Researcher: The target is a rhodanese-related sulfurtransferase from Pseudomonadota.

Target sequence: MSLKTLQEIVAETKQSLHCLTPQAASEALEGNSDALVIDVREPGEVADKRPRGTINIPRGVLEMKITDYTMDPDQPIYLHCATGGRAALAAASLEHMGFNSVSIIDCSCDDLITQIGAA

Starting binder: SKELVAKAKELLEKLKENQDDFNEMFMYANQAVMVLKEAIKQRPELAEELEELRRKIRAYGLGEISAEEIIAQVERIIAYLEQ

Predicted complex (target, then binder):
């Protein structure tokens, strides 16, 4: 058996995740003042453009830094990245930590910005 | 408690120091919510003030209000806790 591709692992991981379109995420966020929307891209990507209403915690330090924002296992958390792959892997990791309300916004960063605006 | 109020005041200073850095402002504001939620547990009349802080943090993230509005709301809650 050869190595699985990134695309295969991301697809498998998404099967057990709550995945949202940018439209569904926008609607959910309008009714939820308590939600954290986390952009897991690298700071250099974020410096160019950032979706409105998001905070940046790079994928590589997410688990280390998330407790700076919340210790509530039921905290609504929405993750996104450039194309959805990093967000899917990050969501699986946060669920493993015990977060019960993790969703990914499964789209390109450009599509998300088109839906909710840029910062 | 006095310890929670002191921590909230430390976070207030961090907010003031970092209001030009979006990520840091968001981080310290969320930490302030965590501390103040615990600090007001025995003051249920302050629950709406905390909810207003959450609304302001979201509006700030959306670019609709300035960091000063978050700072003012944290100051307001601390003032009530000290009464």
């Amino acid at each position: 058996m050869s190595l699985k591709t990134l695309q295969e692992i991301v697809a498998e991981t998404k099967q057990s995740l709550h995945c949202l379109t940018p439209q569904a995420a926008s609607e959910a966020l309008e009714g939820n003042s308590d939600a954290l929307v986390i952009d897991v891209r690298e700071p250099g990507e974020v410096a160019d453009k950032r979706p409105r209403g998001t905070i940046n915690i790079p994928r590589g330090v997410l688990e280390m830094k998330i407790t700076d924002y919340t210790m509530d296992p039921d905290q609504p958390i929405y993750l996104h990245c450039a194309t959805g792959g990093r967000a899917a892997l990050a969501a699986a990791s946060l669920e493993h930590m015990g977060f019960n309300s993790v969703s990914i916004i499964d789209c390109s960063c450009d599509d998300l910005i088109t839906q909710i605006g840029a910062a | 408690s006095k310890e929670l109020v002191a921590k909230a005041k430390e976070l207030l200073e961090k907010l003031k120091e970092n209001q030009d850095d979006f990520n840091e402002m968001f981080m310290y504001a969320n930490q302030a919510v965590m501390v103040l939620k615990e600090a007001i547990k025995q003051r249920p009349e302050l629950a709406e003030e905390l909810e207003e802080l959450r609304r302001k943090i979201r509006a700030y993230g959306l670019g609709e209000i300035s960091a000063e509005e978050i700072i003012a709301q944290v100051e307001r809650i601390i003032a009530y806790l000290e009464q």

Modeller: All structures here are computed rather than measured, as is every verdict on whether binding rises, falls or holds.

Researcher: The first round is F22Y+N23D, in the binder's second helix. Phe22 only grazes target Arg50 and Thr54, while Asn23 rests against target Asn56 and hydrogen-bonds to its backbone. Does predicted binding improve over the start?

Modeller: Yes, it improves, and this becomes the template for further substitutions. Tyr22 packs against Arg50 and hydrogen-bonds to the Thr54 backbone, and Asp23 forms a salt bridge with Arg50. The added hydroxyl and negative charge both seem suited to this polar patch, though their contributions can't be separated.

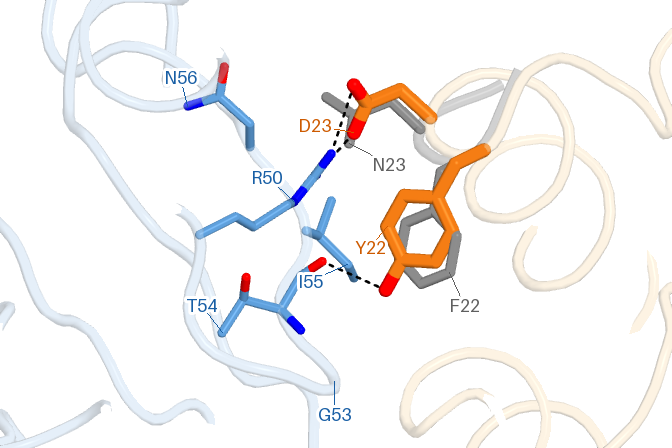
F22Y+N23D near target Arg50, Thr54 and Asn56, with old side chains gray, new ones orange and target residues blue. These views use one predicted model apiece and draw its polar contacts as dashes; some don't hold up in repeat predictions, and the text doesn't count them.

Researcher: In the same helix, Asn30 lies against target Tyr69, and Lys37 pairs with target Asp72. Is N30E+K37H likely to harm binding?

Modeller: No, it is likely neutral, and the template stays. Glu30 touches target Leu36 as well as Tyr69, while His37 has no stable contact. A gain may offset a loss, or neither may matter much.

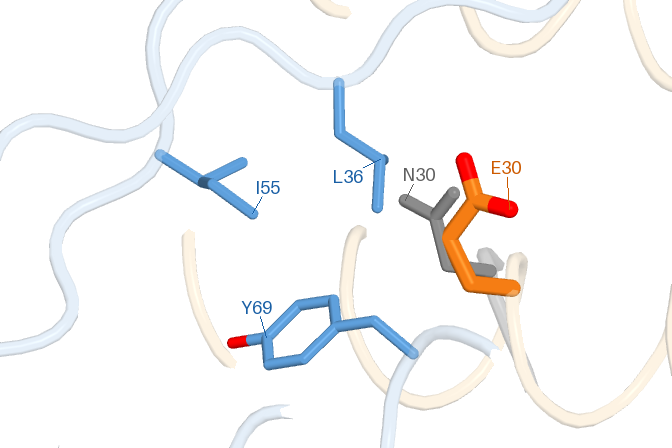
N30E beside target Leu36, Ile55 and Tyr69.

Researcher: In the binder's third helix, Arg55 touches target Ser33, and Arg58 hydrogen-bonds to the backbone of target Leu29. Can R55N+R58M be expected to help?

Modeller: No, it is predicted to be very detrimental and is dropped. The variant has no reliable placement on the target, so I can't describe new contacts. Methionine cannot donate arginine's side-chain hydrogen bond, which might matter, but either substitution could be responsible.

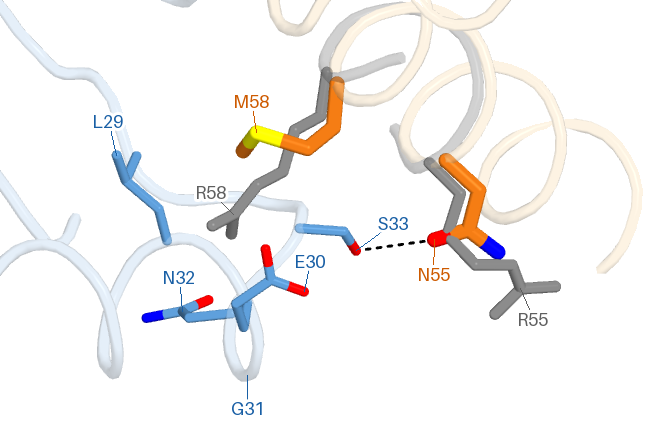
R55N+R58M near target Leu29, Glu30 and Ser33.

Researcher: Gln73, in the binder's fourth helix, has no lasting contact with the target. Is predicted binding better after Q73F, or not?

Modeller: Better, yes, and Phe73 joins the template. It makes no steady target contact either. Elsewhere, binder Gln31 regains a hydrogen bond to the backbone of target Asp68, while binder Met34 loses touch with that residue. The contacts don't really explain the gain.

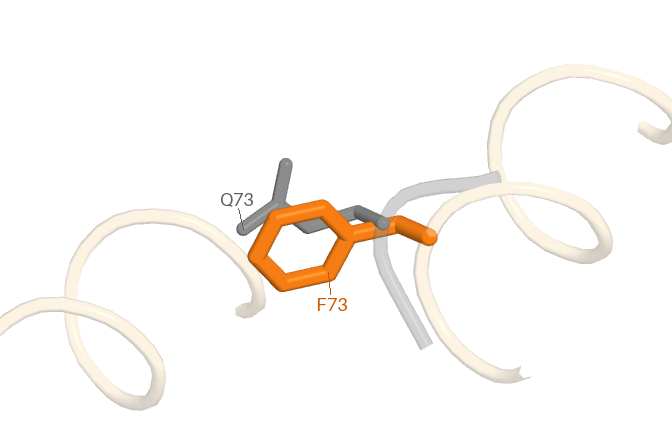
Q73F, with no target residue close enough to be drawn.

Researcher: Met34, in the binder's second helix, lies across target Tyr69, Thr70 and Met71. Does M34Q improve on the template's modelled binding?

Modeller: No, it declines, so methionine stays. Gln34 keeps only the Thr70 contact, and a new salt bridge from binder Lys37 to target Asp34 doesn't compensate. A polar amide is probably a poor replacement for a flexible, hydrophobic chain against tyrosine and methionine.

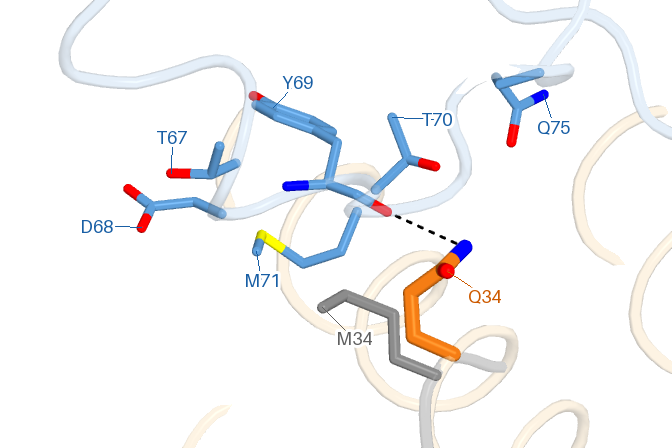
M34Q beside target Tyr69, Thr70 and Met71.

Researcher: Binder Tyr22 engages target Arg50 and the Thr54 backbone. Gly61, in the third helix, makes a backbone-to-backbone hydrogen bond with target Gly53. Is Y22A+G61K likely to be harmful?

Modeller: Yes, likely very harmful, and it is discarded. Ala22 no longer holds any target contact. Lys61 touches target Gly53 and Ile55 and hydrogen-bonds to the Ala35 backbone, but the bond between backbones is gone. Losing the ring could be costly, as could adding bulk where the chains approach so closely.

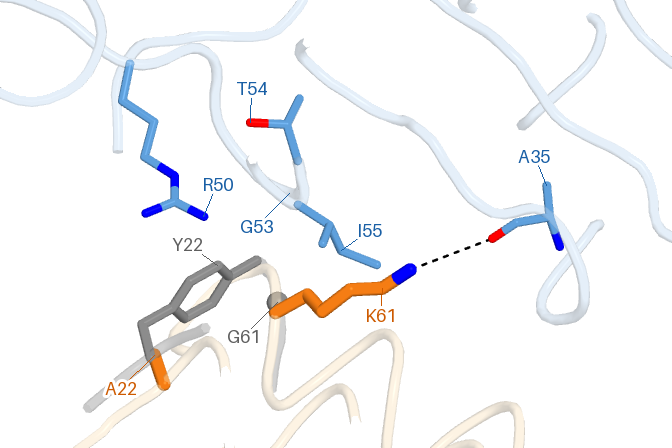
Y22A+G61K near target Ala35, Arg50, Gly53, Thr54 and Ile55.

Researcher: In the template's third helix, Arg58 now rests on target Ser33, and Leu62 on target Arg52. Can R58K+L62Q be regarded as beneficial?

Modeller: Yes, the predictions call it beneficial, and both substitutions are carried forward. Lys58 hydrogen-bonds to the backbone of target Leu29, and Gln62 still lies against Arg52. Lysine may reach that backbone more comfortably, and glutamine may suit a charged neighbour better than leucine does, but neither is tested alone.

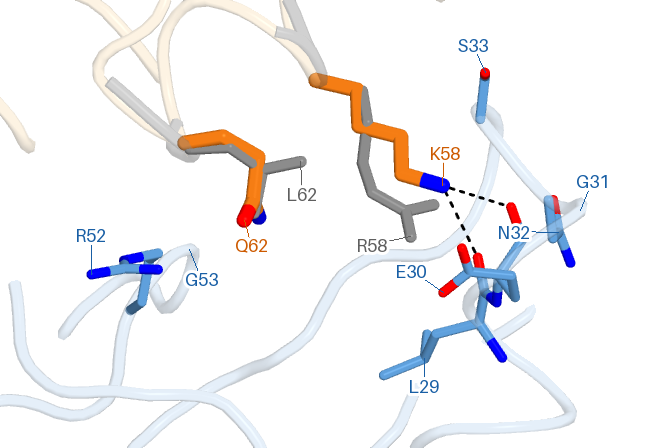
R58K+L62Q near target Leu29, Ser33 and Arg52.

Researcher: Binder Gln31 hydrogen-bonds to the backbone of target Asp68. Arg54, in the binder's third helix, touches target Ser33 and forms a salt bridge with target Asp34. Is modelled binding better after Q31E+R54W?

Modeller: No, it's far worse, with no dependable bound arrangement, and the template is unchanged. Glutamate would put negative charge near Asp68, while tryptophan cannot preserve the salt bridge. Either could account for the drop.

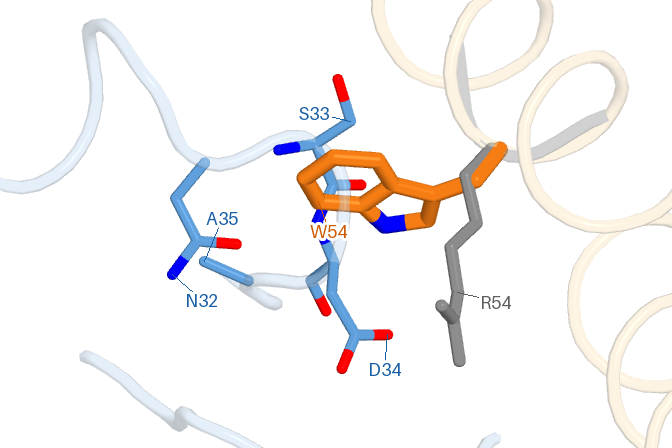
R54W near target Ser33 and Asp34, with the variant laid onto the earlier design's pose.

Researcher: Binder Tyr22 leans on target Arg50 in the current template. Does Y22W improve predicted binding?

Modeller: No, it declines, and tyrosine is kept. Trp22 makes only glancing contact with Arg50. The larger ring apparently fits less well against the arginine, so being aromatic is not enough here.

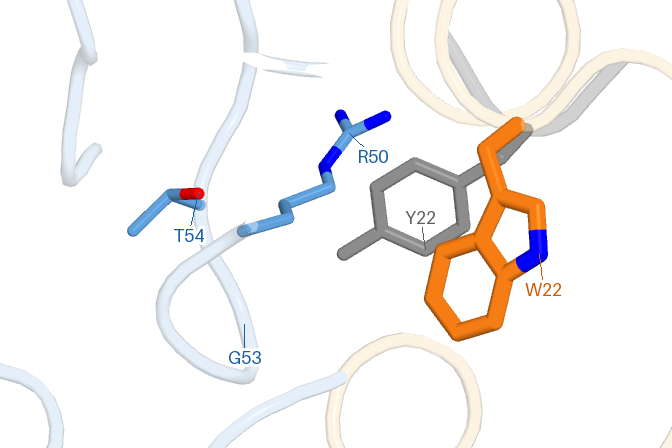
Y22W beside target Arg50, Gly53 and Thr54.

Researcher: Is Q31Y likely to be harmful? It replaces the binder glutamine that hydrogen-bonds to the backbone of target Asp68.

Modeller: Yes, likely very harmful, so Gln31 stays. No convincing complex emerges. This substitution stands alone, so the position itself is sensitive. A rigid ring may be unable to reproduce the bond made by a slender, flexible amide.

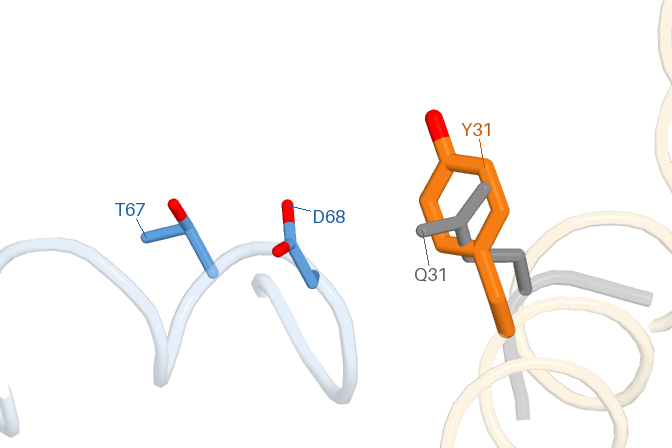
Q31Y near target Thr67 and Asp68.

Researcher: Binder Asp23 pairs with target Arg50 and hydrogen-bonds to the Asn56 backbone, while binder Gln62 lies against target Arg52. Can D23N+Q62H be expected to benefit binding?

Modeller: No, it is computed to be detrimental and isn't kept. Asn23 retains the backbone bond but loses the salt bridge, and His62 still touches Arg52. Extra packing by binder Tyr22 and Phe26 doesn't rescue it. The missing charge is a plausible cause, consistent with the first round, though histidine may contribute.

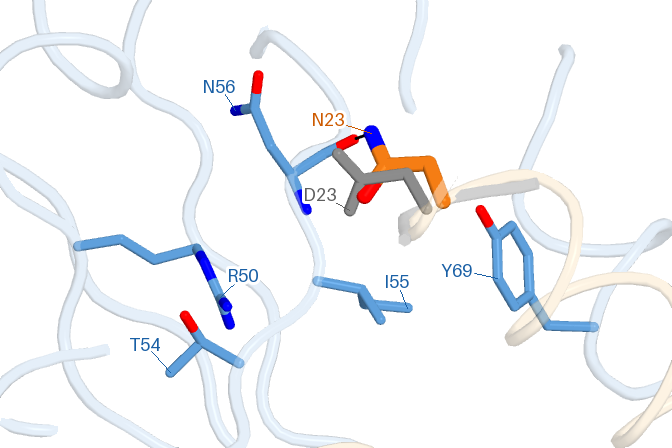
D23N near target Arg50 and Asn56.

Researcher: Back to binder Met34, which spans target Tyr69, Thr70 and Met71. Is predicted binding better after M34F, or not?

Modeller: Not better but far worse, and methionine remains. Phe34 touches only Met71. Since glutamine also lost contacts here, the site seems to need both hydrophobic character and a flexible, unbranched shape.

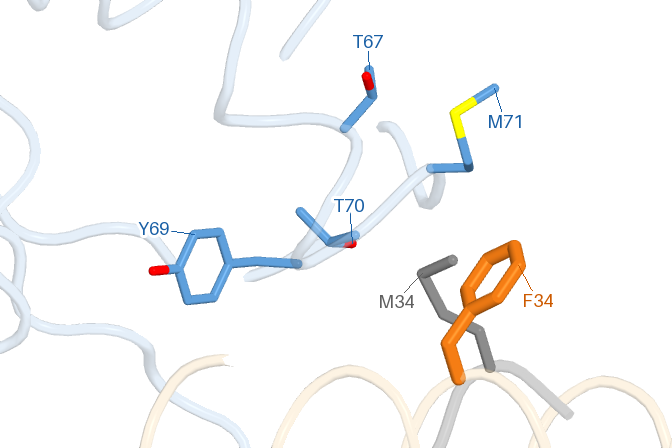
M34F beside target Tyr69, Thr70 and Met71.

Researcher: Binder Asn30 still touches only target Tyr69. Compared with the template, does N30R improve modelled binding?

Modeller: Yes, it improves greatly, and this is the new template. On the target, Arg30 forms a salt bridge with Asp34, hydrogen-bonds to Gln75 and the backbones of Asp34 and Tyr69, and packs against Leu36 and Tyr69. Its long stem probably supplies the packing while its positive tip satisfies several acceptors. Glutamate also reached Leu36 earlier, but made none of these polar bonds.

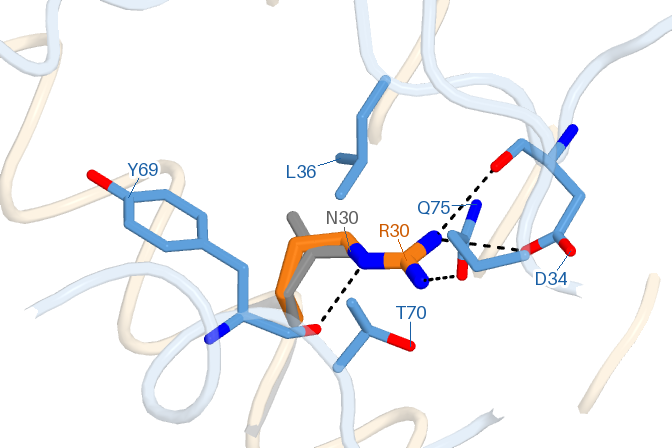
N30R among target Asp34, Leu36, Tyr69 and Gln75.

Researcher: Binder Gln31 keeps its bond to the backbone of target Asp68, and binder Gln62 its contact with target Arg52. Is Q31E+Q62G likely to hurt?

Modeller: Yes, likely very harmful, and it is set aside. The binding position becomes uncertain. Both variants containing Glu31 fare badly, which casts suspicion on an acid that cannot donate a hydrogen bond to a backbone carbonyl. However, it is never tested alone, and glycine would remove side-chain packing and could loosen the third helix.

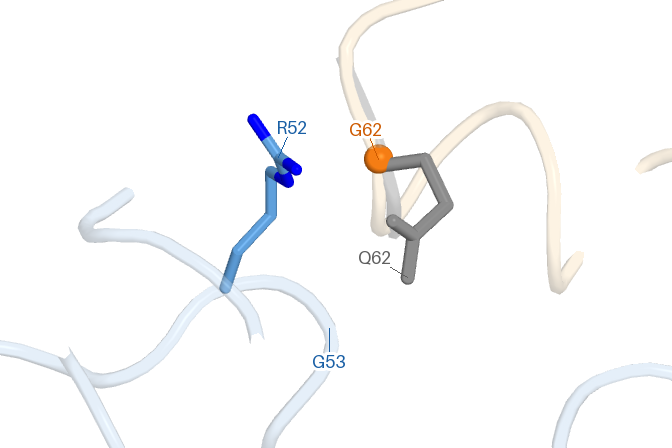
Q62G near target Arg52 and Gly53, with the variant laid onto the earlier design's pose.

Researcher: Met27, in the binder's second helix, nestles against target Asp68 and Tyr69. Can M27I be regarded as beneficial?

Modeller: No, the prediction is strongly detrimental, so Met27 stays. There is no trustworthy complex to inspect. Isoleucine is also hydrophobic, but it is shorter and branches near the backbone, so it may lack the necessary reach or shape.

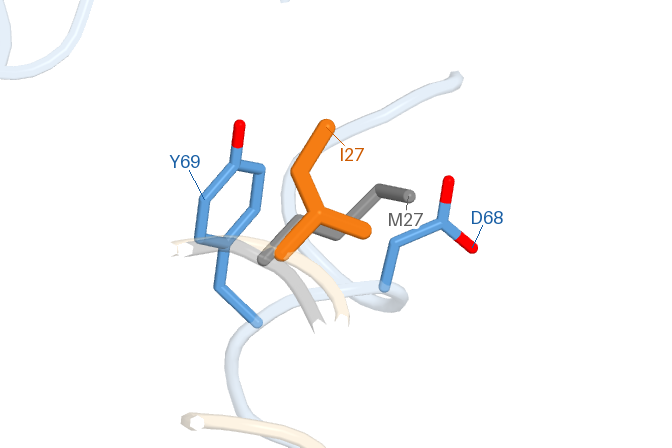
M27I near target Asp68 and Tyr69, with the variant laid onto the earlier design's pose.

Researcher: Binder Lys37 forms a salt bridge with target Asp72. Is predicted binding better after K37E?

Modeller: Not better; it is about the same, and the template keeps lysine. Glu37 sits near the like charges of target Asp34 and Asp72 at no evident cost. Together with the neutral round that included His37, this suggests the salt bridge contributes little, perhaps because it is exposed to water.

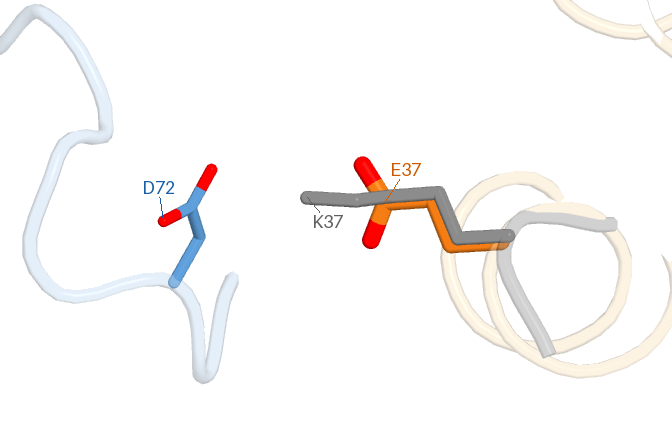
K37E beside target Asp72.

Researcher: Which design is best overall?

Modeller: The one carrying F22Y+N23D+N30R+R58K+L62Q+Q73F. Its predicted binding is far better than the starting design's, and its interface is modelled with confidence.

Final sequence: SKELVAKAKELLEKLKENQDDYDEMFMYARQAVMVLKEAIKQRPELAEELEELRRKIKAYGQGEISAEEIIAFVERIIAYLEQ

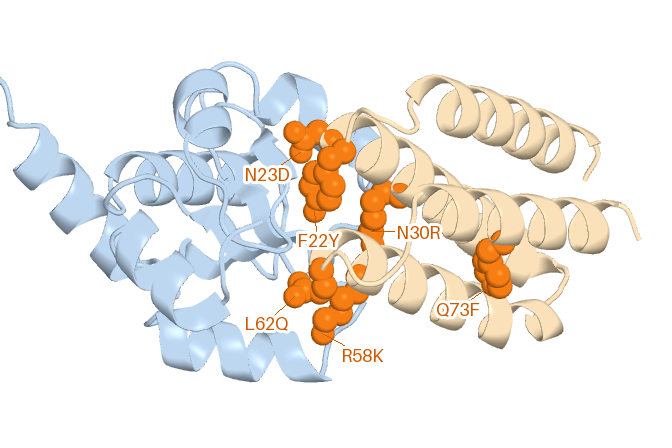
The whole final complex, with the target pale blue, the binder pale orange and side chains that differ from the start as orange spheres.

Researcher: What does this target want from a binder?

Modeller: On the binder's second helix, the predictions favor arginine at 30, the clearest single gain, linking target Asp34, Tyr69 and Gln75. Around target residues 68 to 71, they favor flexible methionines at 27 and 34 and glutamine at 31. They also prefer tyrosine at 22 and aspartate at 23 facing target Arg50. Binder Phe26 packs against target Ile55, though no alternative is tested.

On the third helix, the favored design has arginine at 54 for target Asp34, lysine at 58 for the backbone of target Leu29 and Glu30, glycine at 61 against target Gly53, and glutamine at 62 against target Arg52. These preferences are less certain because they come from paired substitutions. Away from the interface, binder Phe73 is favored for unclear reasons, while the charge at 37 seems to matter little.

The predictions argue against isoleucine at 27, tryptophan at 22, tyrosine and probably glutamate at 31, and glutamine or phenylalanine at 34. At these positions, reach, shape and hydrogen bonding appear to count for more than added bulk.